User: The site offers exposed hydrophobic side chains and backbone groups amid many charges, so a binder must bury the greasy parts without stranding the polar ones. The target is a CPXCG motif-containing cysteine-rich protein from Pseudomonadota.

Target: MATTIENYFQPGWRDQLHTCAACEWKGSSRAMVMELDEDATEYDCPVCENPMLVVLHPDLAQVRAAAAEGNAEAQEQLDIVASAPRPE

Starting antibody Fv: VH: EVQLVESGGGLVQPDGSLRLSCAVSGYKFVLLSSDNWIRQTPGKGLEWVASVRLNGETYYNPSVKGRITISRDGSKNTFYLQMNSLRAEDTAVYYCAKSYYPDGLNMLVVWGQGTLVTVSS VL: DIQLTQSPSSLSASVGDRVTITCRASKSLDEYGLSYLNWYQQKPGRAPKLLIYAASGRISGVPSRFSGSGSGTHFTLTISSLQPEDFATYYCQQELDYPWTFGQGTKVEIK

Structure prediction before any mutation:
């Protein structure tokens, strides 16, 4: 069962070591296979492609909250999001 | 899925102008956020030309600054490269590409097919 | 500007060979616990295709025979068992600082 990161801005998740439940490979998300989906980024085992980590993409409320707490990445994302066209 | 299609390439005289367009389809989310132009000269490698972020910030390779302008029209899902005062060394295949921004990365995940610009002598 | 130098500029190899391509940066590409180095594959007449991100991460749909490694100023792309569809030119690219720069390319040809 893959680990889910619901708070994109939580510190340390990129450095966290994971063990593949299927083949026992160990490593961080930096060494995994990345799959880009609309609402999340999925990370799979590089040996067997078993799903290991799901990182939910932040919504605007989460970006604003993290920026208000001083998160520099969130502030950059808020600046990017604030200039995007709004859907009608 | 996101798809990019370039248009506007062709033959142009030195000191001429040309506007390239990149039509974006399948666009879904803000984390695919920077629009980019990359060029490739015949027999040479790849050169980053310009980027624009969704917040309107623009970045240019110093080799083209002052002659080339990147812009975006969000209402049309299109971004552009305006090229002025063209020189022979601007002859290249021009690709549009979108960056993906999860994890604080800025990698070029989606590319168009390329459009050739030839500055004839 | 950060210069990227690839070695070799070209190579010939047989199907099944292990191929290693290196990319050396003029300055460390490490910051915030990441290496800002990507690898692309380009076949003739086609746009580049992203293979490897952050030095060692593989993109979904890229075969597992492709792997990246390295940090700081020295990076490698390895193809563990070369296949006919792998004959292409490979580029490293840094995204640490503007202007973003690419290596000069490594052409992999069938022997």
């Amino acid at each position: 069962m893959a680990t889910t990161i619901e708070n994109y801005f939580q510190p340390g998740w990129r450095d966290q070591l994971h063990t593949c439940a299927a083949c026992e490979w160990k490593g961080s998300s930096r060494a995994m296979v990345m799959e880009l989906d609309e609402d999340a980024t999925e990370y799979d085992c590089p040996v067997c492609e078993n799903p290991m980590l799901v990182v939910l993409h932040p919504d605007l409320a989460q970006v604003r909250a993290a920026a208000a707490e001083g998160n520099a990445e969130a502030q950059e994302q808020l600046d990017i999001v604030a200039s995007a066209p709004r859907p009608e | 899925e996101v798809q990019l299609v370039e248009s506007g390439g062709g033959l142009v005289q030195p000191d001429g102008s040309l506007r390239l367009s990149c039509a974006v389809s399948g666009y879904k989310f803000v984390l695919l956020s920077s629009d980019n132009w990359i060029r490739q000269t015949p027999g040479k490698g790849l050169e980053w030309v310009a980027s624009v972020r969704l917040n309107g910030e623009t970045y240019y390779n110093p080799s083209v600054k002052g002659r080339i302008t990147i812009s975006r029209d969000g209402s049309k899902n299109t971004f552009y490269l305006q090229m002025n005062s063209l020189r022979a060394e601007d002859t290249a295949v021009y690709y549009c590409a979108k960056s993906y921004y999860p994890d604080g990365l800025n990698m070029l995940v989606v590319w168009g097919q390329g459009t050739l610009v030839t500055v004839s002598s | 500007d950060i210069q990227l130098t690839q070695s070799p500029s070209s190579l010939s190899a047989s199907v099944g060979d292990r191929v290693t391509i290196t990319c050396r940066a003029s300055k460390s590409l490490d910051e915030y616990g990441l290496s800002y180095l990507n690898w692309y594959q380009q076949k003739p007449g086609r746009a580049p295709k992203l293979l490897i991100y952050a030095a060692s991460g593989r993109i979904s749909g890229v075969p597992s025979r492709f792997s990246g490694s390295g940090s700081g100023t020295h990076f490698t792309l390895t193809i563990s068992s070369l296949q006919p569809e792998d004959f292409a030119t490979y580029y490293c690219q840094q995204e640490l600082d503007y202007p973003w720069t690419f290596g000069q390319g490594t052409k992999v040809e069938i022997k």

How should I read the results?

Advisor: All structures and binding effects are computed, not measured, and may be mistaken. Numbering is sequential along each chain. Residues marked heavy or light are the antibody's; the rest are the target's. Each variant is compared with the template, the best design so far.

User: Light Gly57, in CDR-L2, grazes Arg30, Ala31 and Met32. What is the expected outcome of light G57Y?

Advisor: Binding is likely much impaired, so the template stays. No reliable binding arrangement emerges. Perhaps a ring cannot fit so near the target, or the loop needs glycine's backbone freedom.

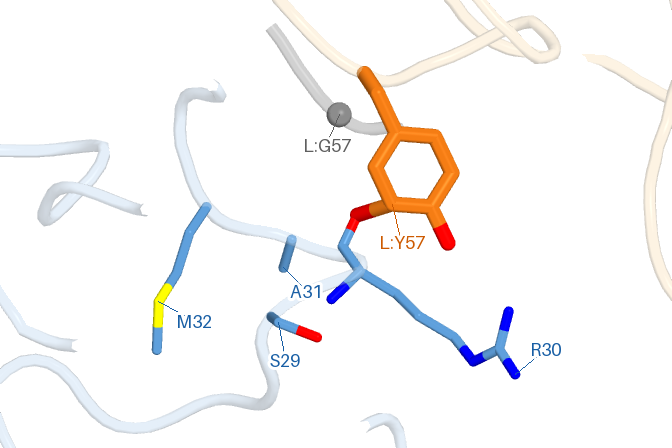
Light G57Y near target Ser29, Arg30, Ala31 and Met32, with the old side chain gray, the new one orange and target residues blue. Dashes in these pictures mark polar contacts in a single prediction; the text counts only contacts that most of the models share.

User: Heavy Arg53, in CDR-H2, has no stable contact, and heavy Gly104, in CDR-H3, brushes Tyr8 and Glu73. Is binding lower or higher after heavy R53I+G104F?

Advisor: Neither; it is predicted to be essentially the same, and the template stands. Neither new side chain settles against the target, so the added hydrophobic surface probably goes unused.

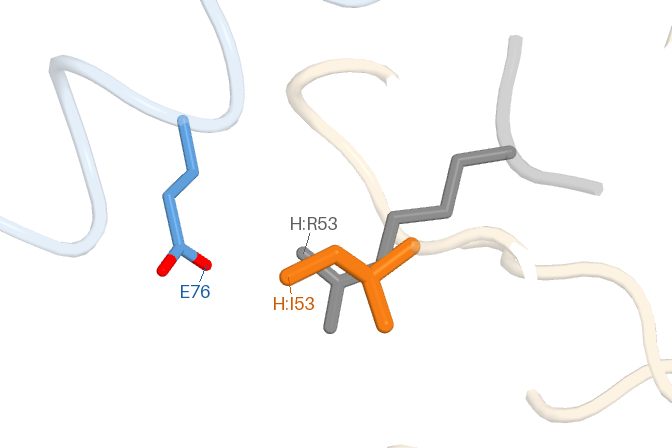
Heavy R53I, shown with target Glu76.

User: Heavy Tyr100, in CDR-H3, rests on Leu36, while light Tyr32, in CDR-L1, skims Arg30. Is binding diminished in the heavy Y100A + light Y32G variant?

Advisor: No, predicted binding is enhanced, and this becomes the template. Heavy Ala100 only grazes Leu36, and light Gly32 has no lasting contact. The contacts don't explain the gain, and neither mutation can be credited alone.

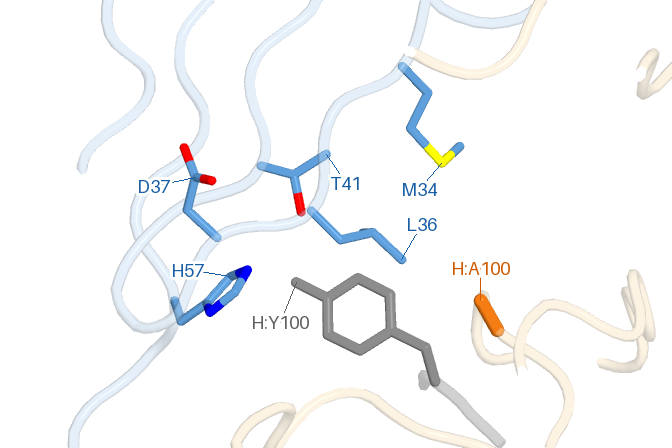
Heavy Y100A beside target Met34, Leu36 and Asp37.

User: Heavy Pro102, in CDR-H3, lies loosely against Tyr8, Arg14 and Glu73. Does heavy P102Y cost us anything?

Advisor: No, it gains binding in the prediction and is carried forward. The tyrosine nestles against Tyr8, Met34, Leu36, Thr41 and His57, and hydrogen-bonds to Thr41 and Tyr43. Heavy Tyr101 now meets Glu73 and Gln77, and heavy Asp103 forms a backbone hydrogen bond with Glu73, though light Ile59 loses its packing on Met34. The ring probably fills a partly polar hollow that proline leaves empty.

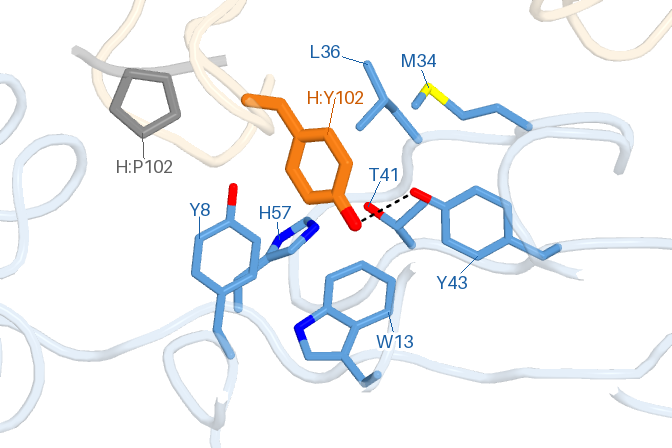
Heavy P102Y among target Tyr8, Met34, Leu36, Thr41, Tyr43 and His57, with the old binder laid onto the new pose.

User: Heavy Leu54, in CDR-H2, now just reaches Ile80, and heavy Gly104 has a backbone hydrogen bond with Glu73. Is heavy L54M+G104L expected to enhance or reduce affinity?

Advisor: It is expected to enhance it, and both mutations join the template. Heavy Met54 packs against Ile80, while heavy Leu104 keeps the hydrogen bond and leans on Glu73. Fuller coverage of this helical surface may help, but their shares are unknown.

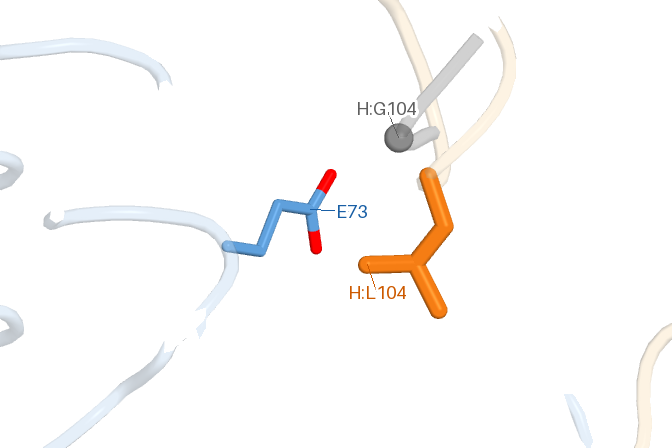
Heavy G104L against target Glu73.

User: Heavy Ser33, in CDR-H1, and heavy Met54 both contact Ile80. Does heavy S33G+M54L compromise binding?

Advisor: No, it is predicted to roughly match the template, which is retained. Heavy Gly33 has little hold on Ile80, and heavy Leu54 shifts to Val81. One hydrophobic contact may replace another, so methionine does not look essential.

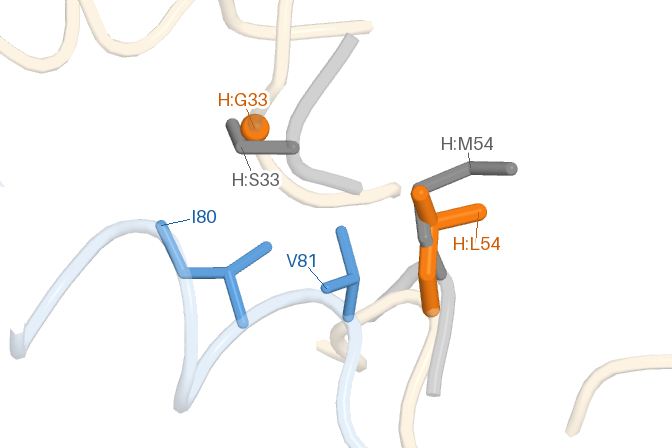
Heavy S33G+M54L near target Ile80 and Val81.

User: Heavy Phe29, in CDR-H1, only brushes Asp37 in this template. What should we expect from heavy F29N?

Advisor: Likely comparable binding, so the template is unchanged. The asparagine grazes Glu38, and heavy Lys28 comes to rest on that residue. The ring apparently contributes little at this acidic loop.

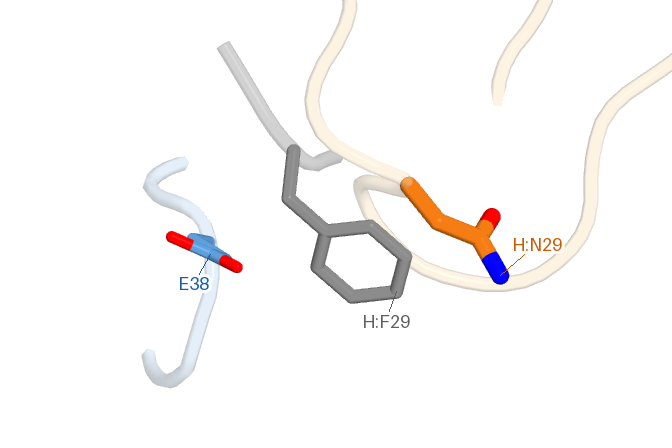
Heavy F29N next to target Glu38.

User: Heavy Tyr102 contacts Tyr8, Met34, Leu36, Thr41 and His57, with hydrogen bonds to Thr41 and Tyr43. Is binding lower or higher after heavy Y102W?

Advisor: Higher, by prediction, making this the template. Tryptophan trades Met34 for Val55 and loses the Thr41 hydrogen bond but retains one to Tyr43. Heavy Met54 gains Ser83 and heavy Asn55 hydrogen-bonds to Asp79, while heavy Asp103 and Leu104 lose their backbone bonds with Glu73. The broader ring plausibly fills the hollow better while still offering a donor.

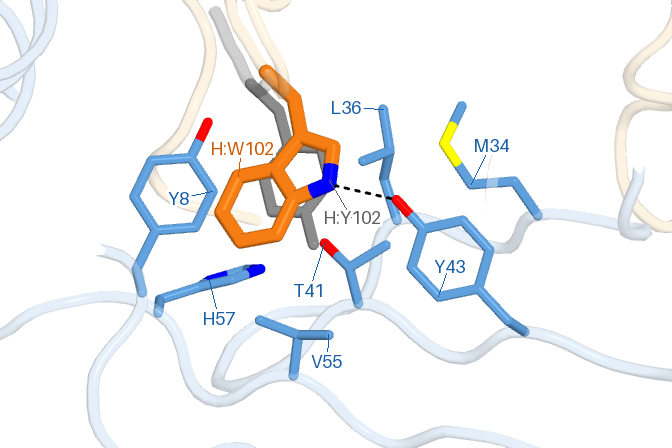
Heavy Y102W among target Tyr8, Leu36, Thr41, Tyr43, Val55 and His57.

User: Light Arg58, in CDR-L2, pairs its backbone with Met32 and Met34, lies on Val33, hydrogen-bonds to the Pro46 backbone and forms a salt bridge with Glu49. Is binding diminished with light R58K?

Advisor: Yes, predicted binding is greatly diminished, and arginine stays. Lysine keeps only the Val33 and Met34 interactions. Light Tyr53, in the framework, also loses Arg30 and its hydrogen bonds to the Ser29 and Met32 backbone. Charge alone seems insufficient: arginine's branched tip can engage a carbonyl and a carboxylate together.

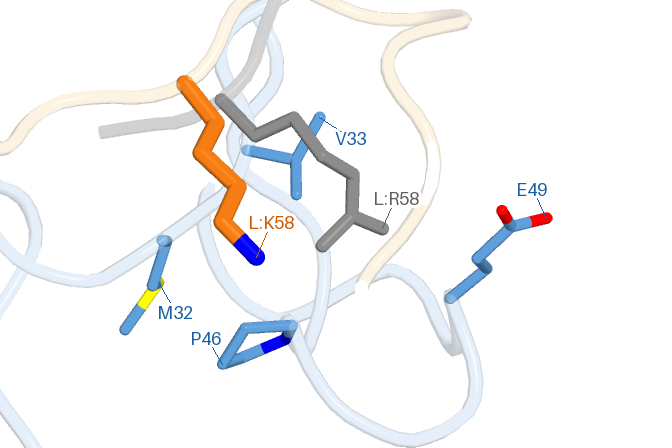
Light R58K with target Met32, Val33, Pro46 and Glu49.

User: Heavy Val30, in CDR-H1, touches Ala84, and heavy Tyr101 lies across Glu73, Gln77 and Ile80. Does heavy V30I+Y101F cost any binding?

Advisor: No, modelled binding holds about level, and the template stays. Heavy Ile30 merely skims Ile80. Heavy Phe101 keeps the tyrosine's partners and adds Glu76, suggesting that the hydroxyl is dispensable.

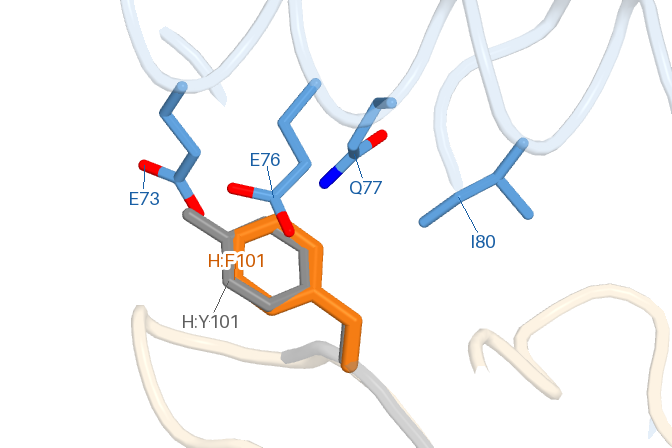
Heavy Y101F along target Glu73, Glu76, Gln77 and Ile80.

User: Is heavy V30I alone, replacing that valine on Ala84, expected to enhance or reduce affinity?

Advisor: It is expected to do neither and is not adopted. The isoleucine finds no consistent partner, while heavy Phe29 picks up Glu38. The Ala84 contact seems to matter little.

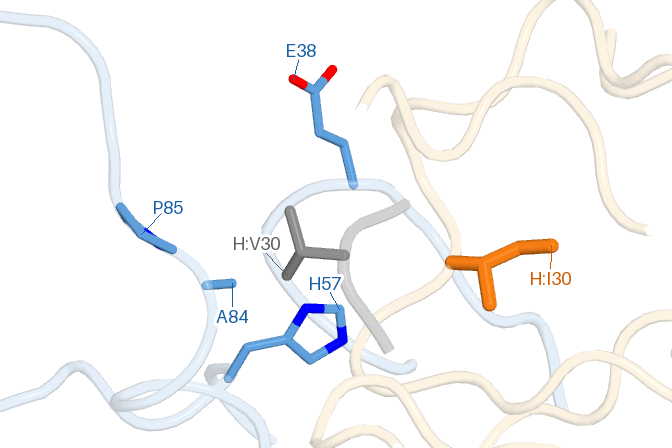
Heavy V30I near target Ala84 and Pro85.

User: Light Ser60, in CDR-L2, pairs its backbone with Met34 and sits against Glu35. Does light S60R compromise binding?

Advisor: No, it about matches the template in the prediction, so serine remains. Arginine preserves both interactions and adds Val33 packing and salt bridges with Glu42 and Asp44, while heavy Asn55 loses its Asp79 hydrogen bond. Surface salt bridges may barely repay the cost of shedding water.

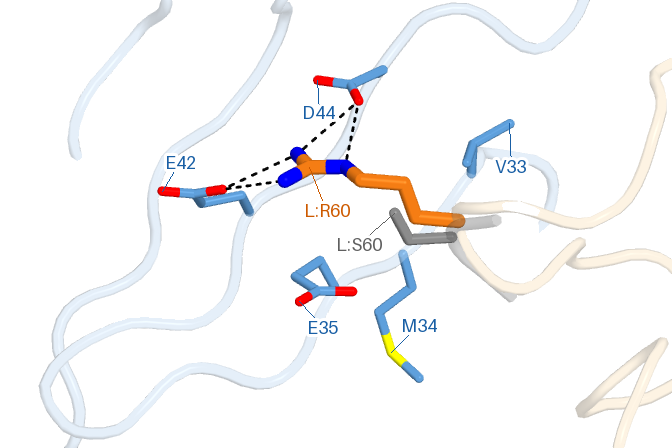
Light S60R with target Met34, Glu35, Glu42 and Asp44.

User: Heavy Tyr27, in CDR-H1, rests against Pro85 and Pro87. What is the outlook for heavy Y27I?

Advisor: Binding is likely comparable, leaving the template as it is. Isoleucine keeps neither contact. These prolines lie in the target's tail, which may be too mobile to offer much grip.

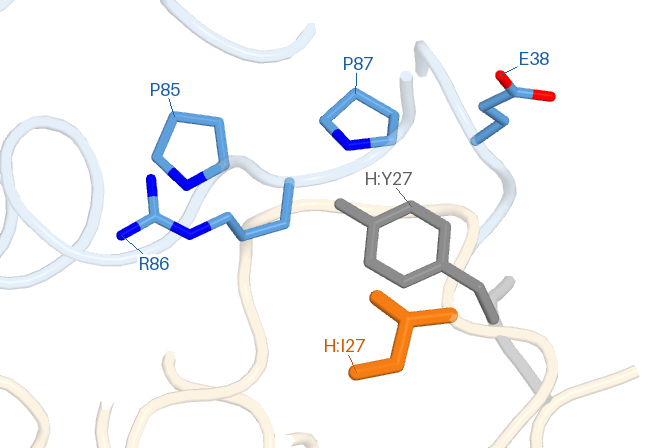
Heavy Y27I near target Pro85, Arg86 and Pro87.

User: Light Ile59, in CDR-L2, makes only glancing contact with Val33 and Met34. Is binding lower or higher after light I59T?

Advisor: Much lower, as predicted, so isoleucine stays. Threonine makes the same faint contacts, but light Tyr53 loses Ser29 and Arg30, and heavy Asn55 loses its Asp79 hydrogen bond. Isoleucine may brace the loop and its neighbours, a role that direct contacts would not reveal.

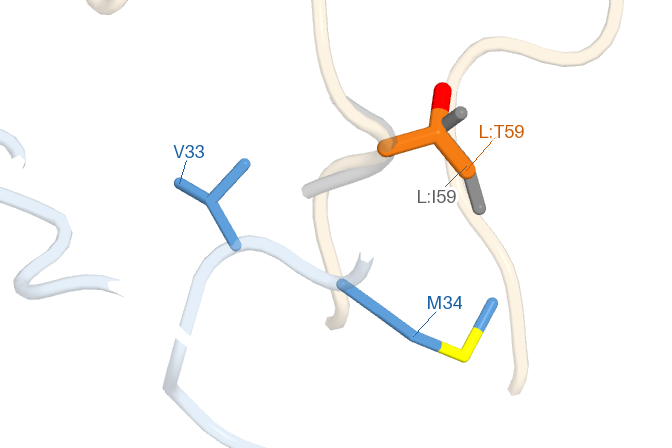
Light I59T beside target Val33 and Met34.

User: Heavy Trp102 sits among Tyr8, Leu36, Thr41, Val55 and His57 and hydrogen-bonds to Tyr43. Is binding diminished in the heavy W102Q variant?

Advisor: Yes, the computed loss is large, and tryptophan is kept. Glutamine hydrogen-bonds to Tyr8, Arg14 and Thr41 and touches Met34 and Leu36, but gives up Val55, His57 and Tyr43. Light Ile59 regains Met34, while heavy Ser33, Met54 and Asn55 lose contacts along the target's helix. Polar bonds apparently cannot replace aromatic bulk here.

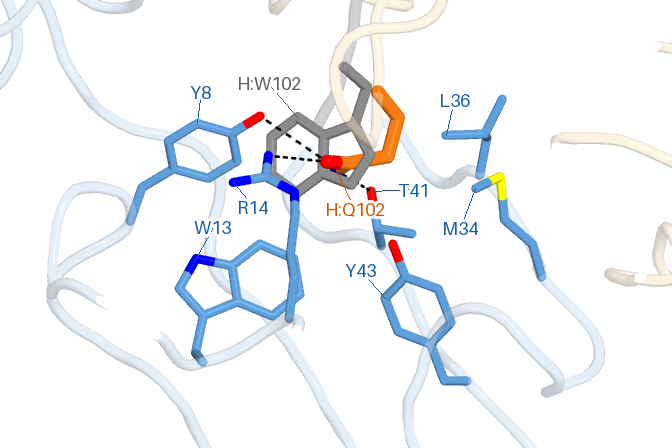
Heavy W102Q among target Tyr8, Arg14, Met34, Leu36, Thr41 and Tyr43.

User: Which design is best overall?

Advisor: The one carrying heavy L54M+Y100A+P102W+G104L and light Y32G. It is predicted to bind far better than the start, with a confidently modelled interface.

Final design: VH: EVQLVESGGGLVQPDGSLRLSCAVSGYKFVLLSSDNWIRQTPGKGLEWVASVRMNGETYYNPSVKGRITISRDGSKNTFYLQMNSLRAEDTAVYYCAKSAYWDLLNMLVVWGQGTLVTVSS VL: DIQLTQSPSSLSASVGDRVTITCRASKSLDEGGLSYLNWYQQKPGRAPKLLIYAASGRISGVPSRFSGSGSGTHFTLTISSLQPEDFATYYCQQELDYPWTFGQGTKVEIK

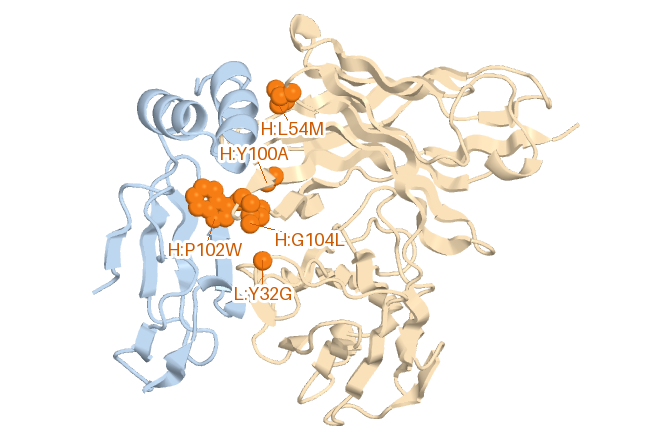
The whole final complex, with the target pale blue, the binder pale orange and side chains that differ from the start as orange spheres.

User: What does this target want from a binder?

Advisor: The predictions favor a large aromatic at heavy 102, with tryptophan the best tried, filling the hollow around Tyr8, Leu36 and Val55 and hydrogen-bonding to Tyr43. They also favor CDR-L2 paired with the target's backbone around Met34, using glycine at light 57, arginine at light 58 for Pro46 and Glu49, and isoleucine at light 59, with light Tyr53 alongside.

Along the helix from Glu73 to Ser83, they support a ring at heavy 101 and hydrophobic side chains at heavy 54 and 104, the latter pair improving only in a joint test. Small residues at heavy 100 and light 32 are likewise favored as a pair. The CDR-H1 changes and added charge at light 60 make little predicted difference.

The models argue against bulk at light 57, lysine at light 58, a smaller polar residue at light 59, and trading the ring at heavy 102 for extra hydrogen bonds.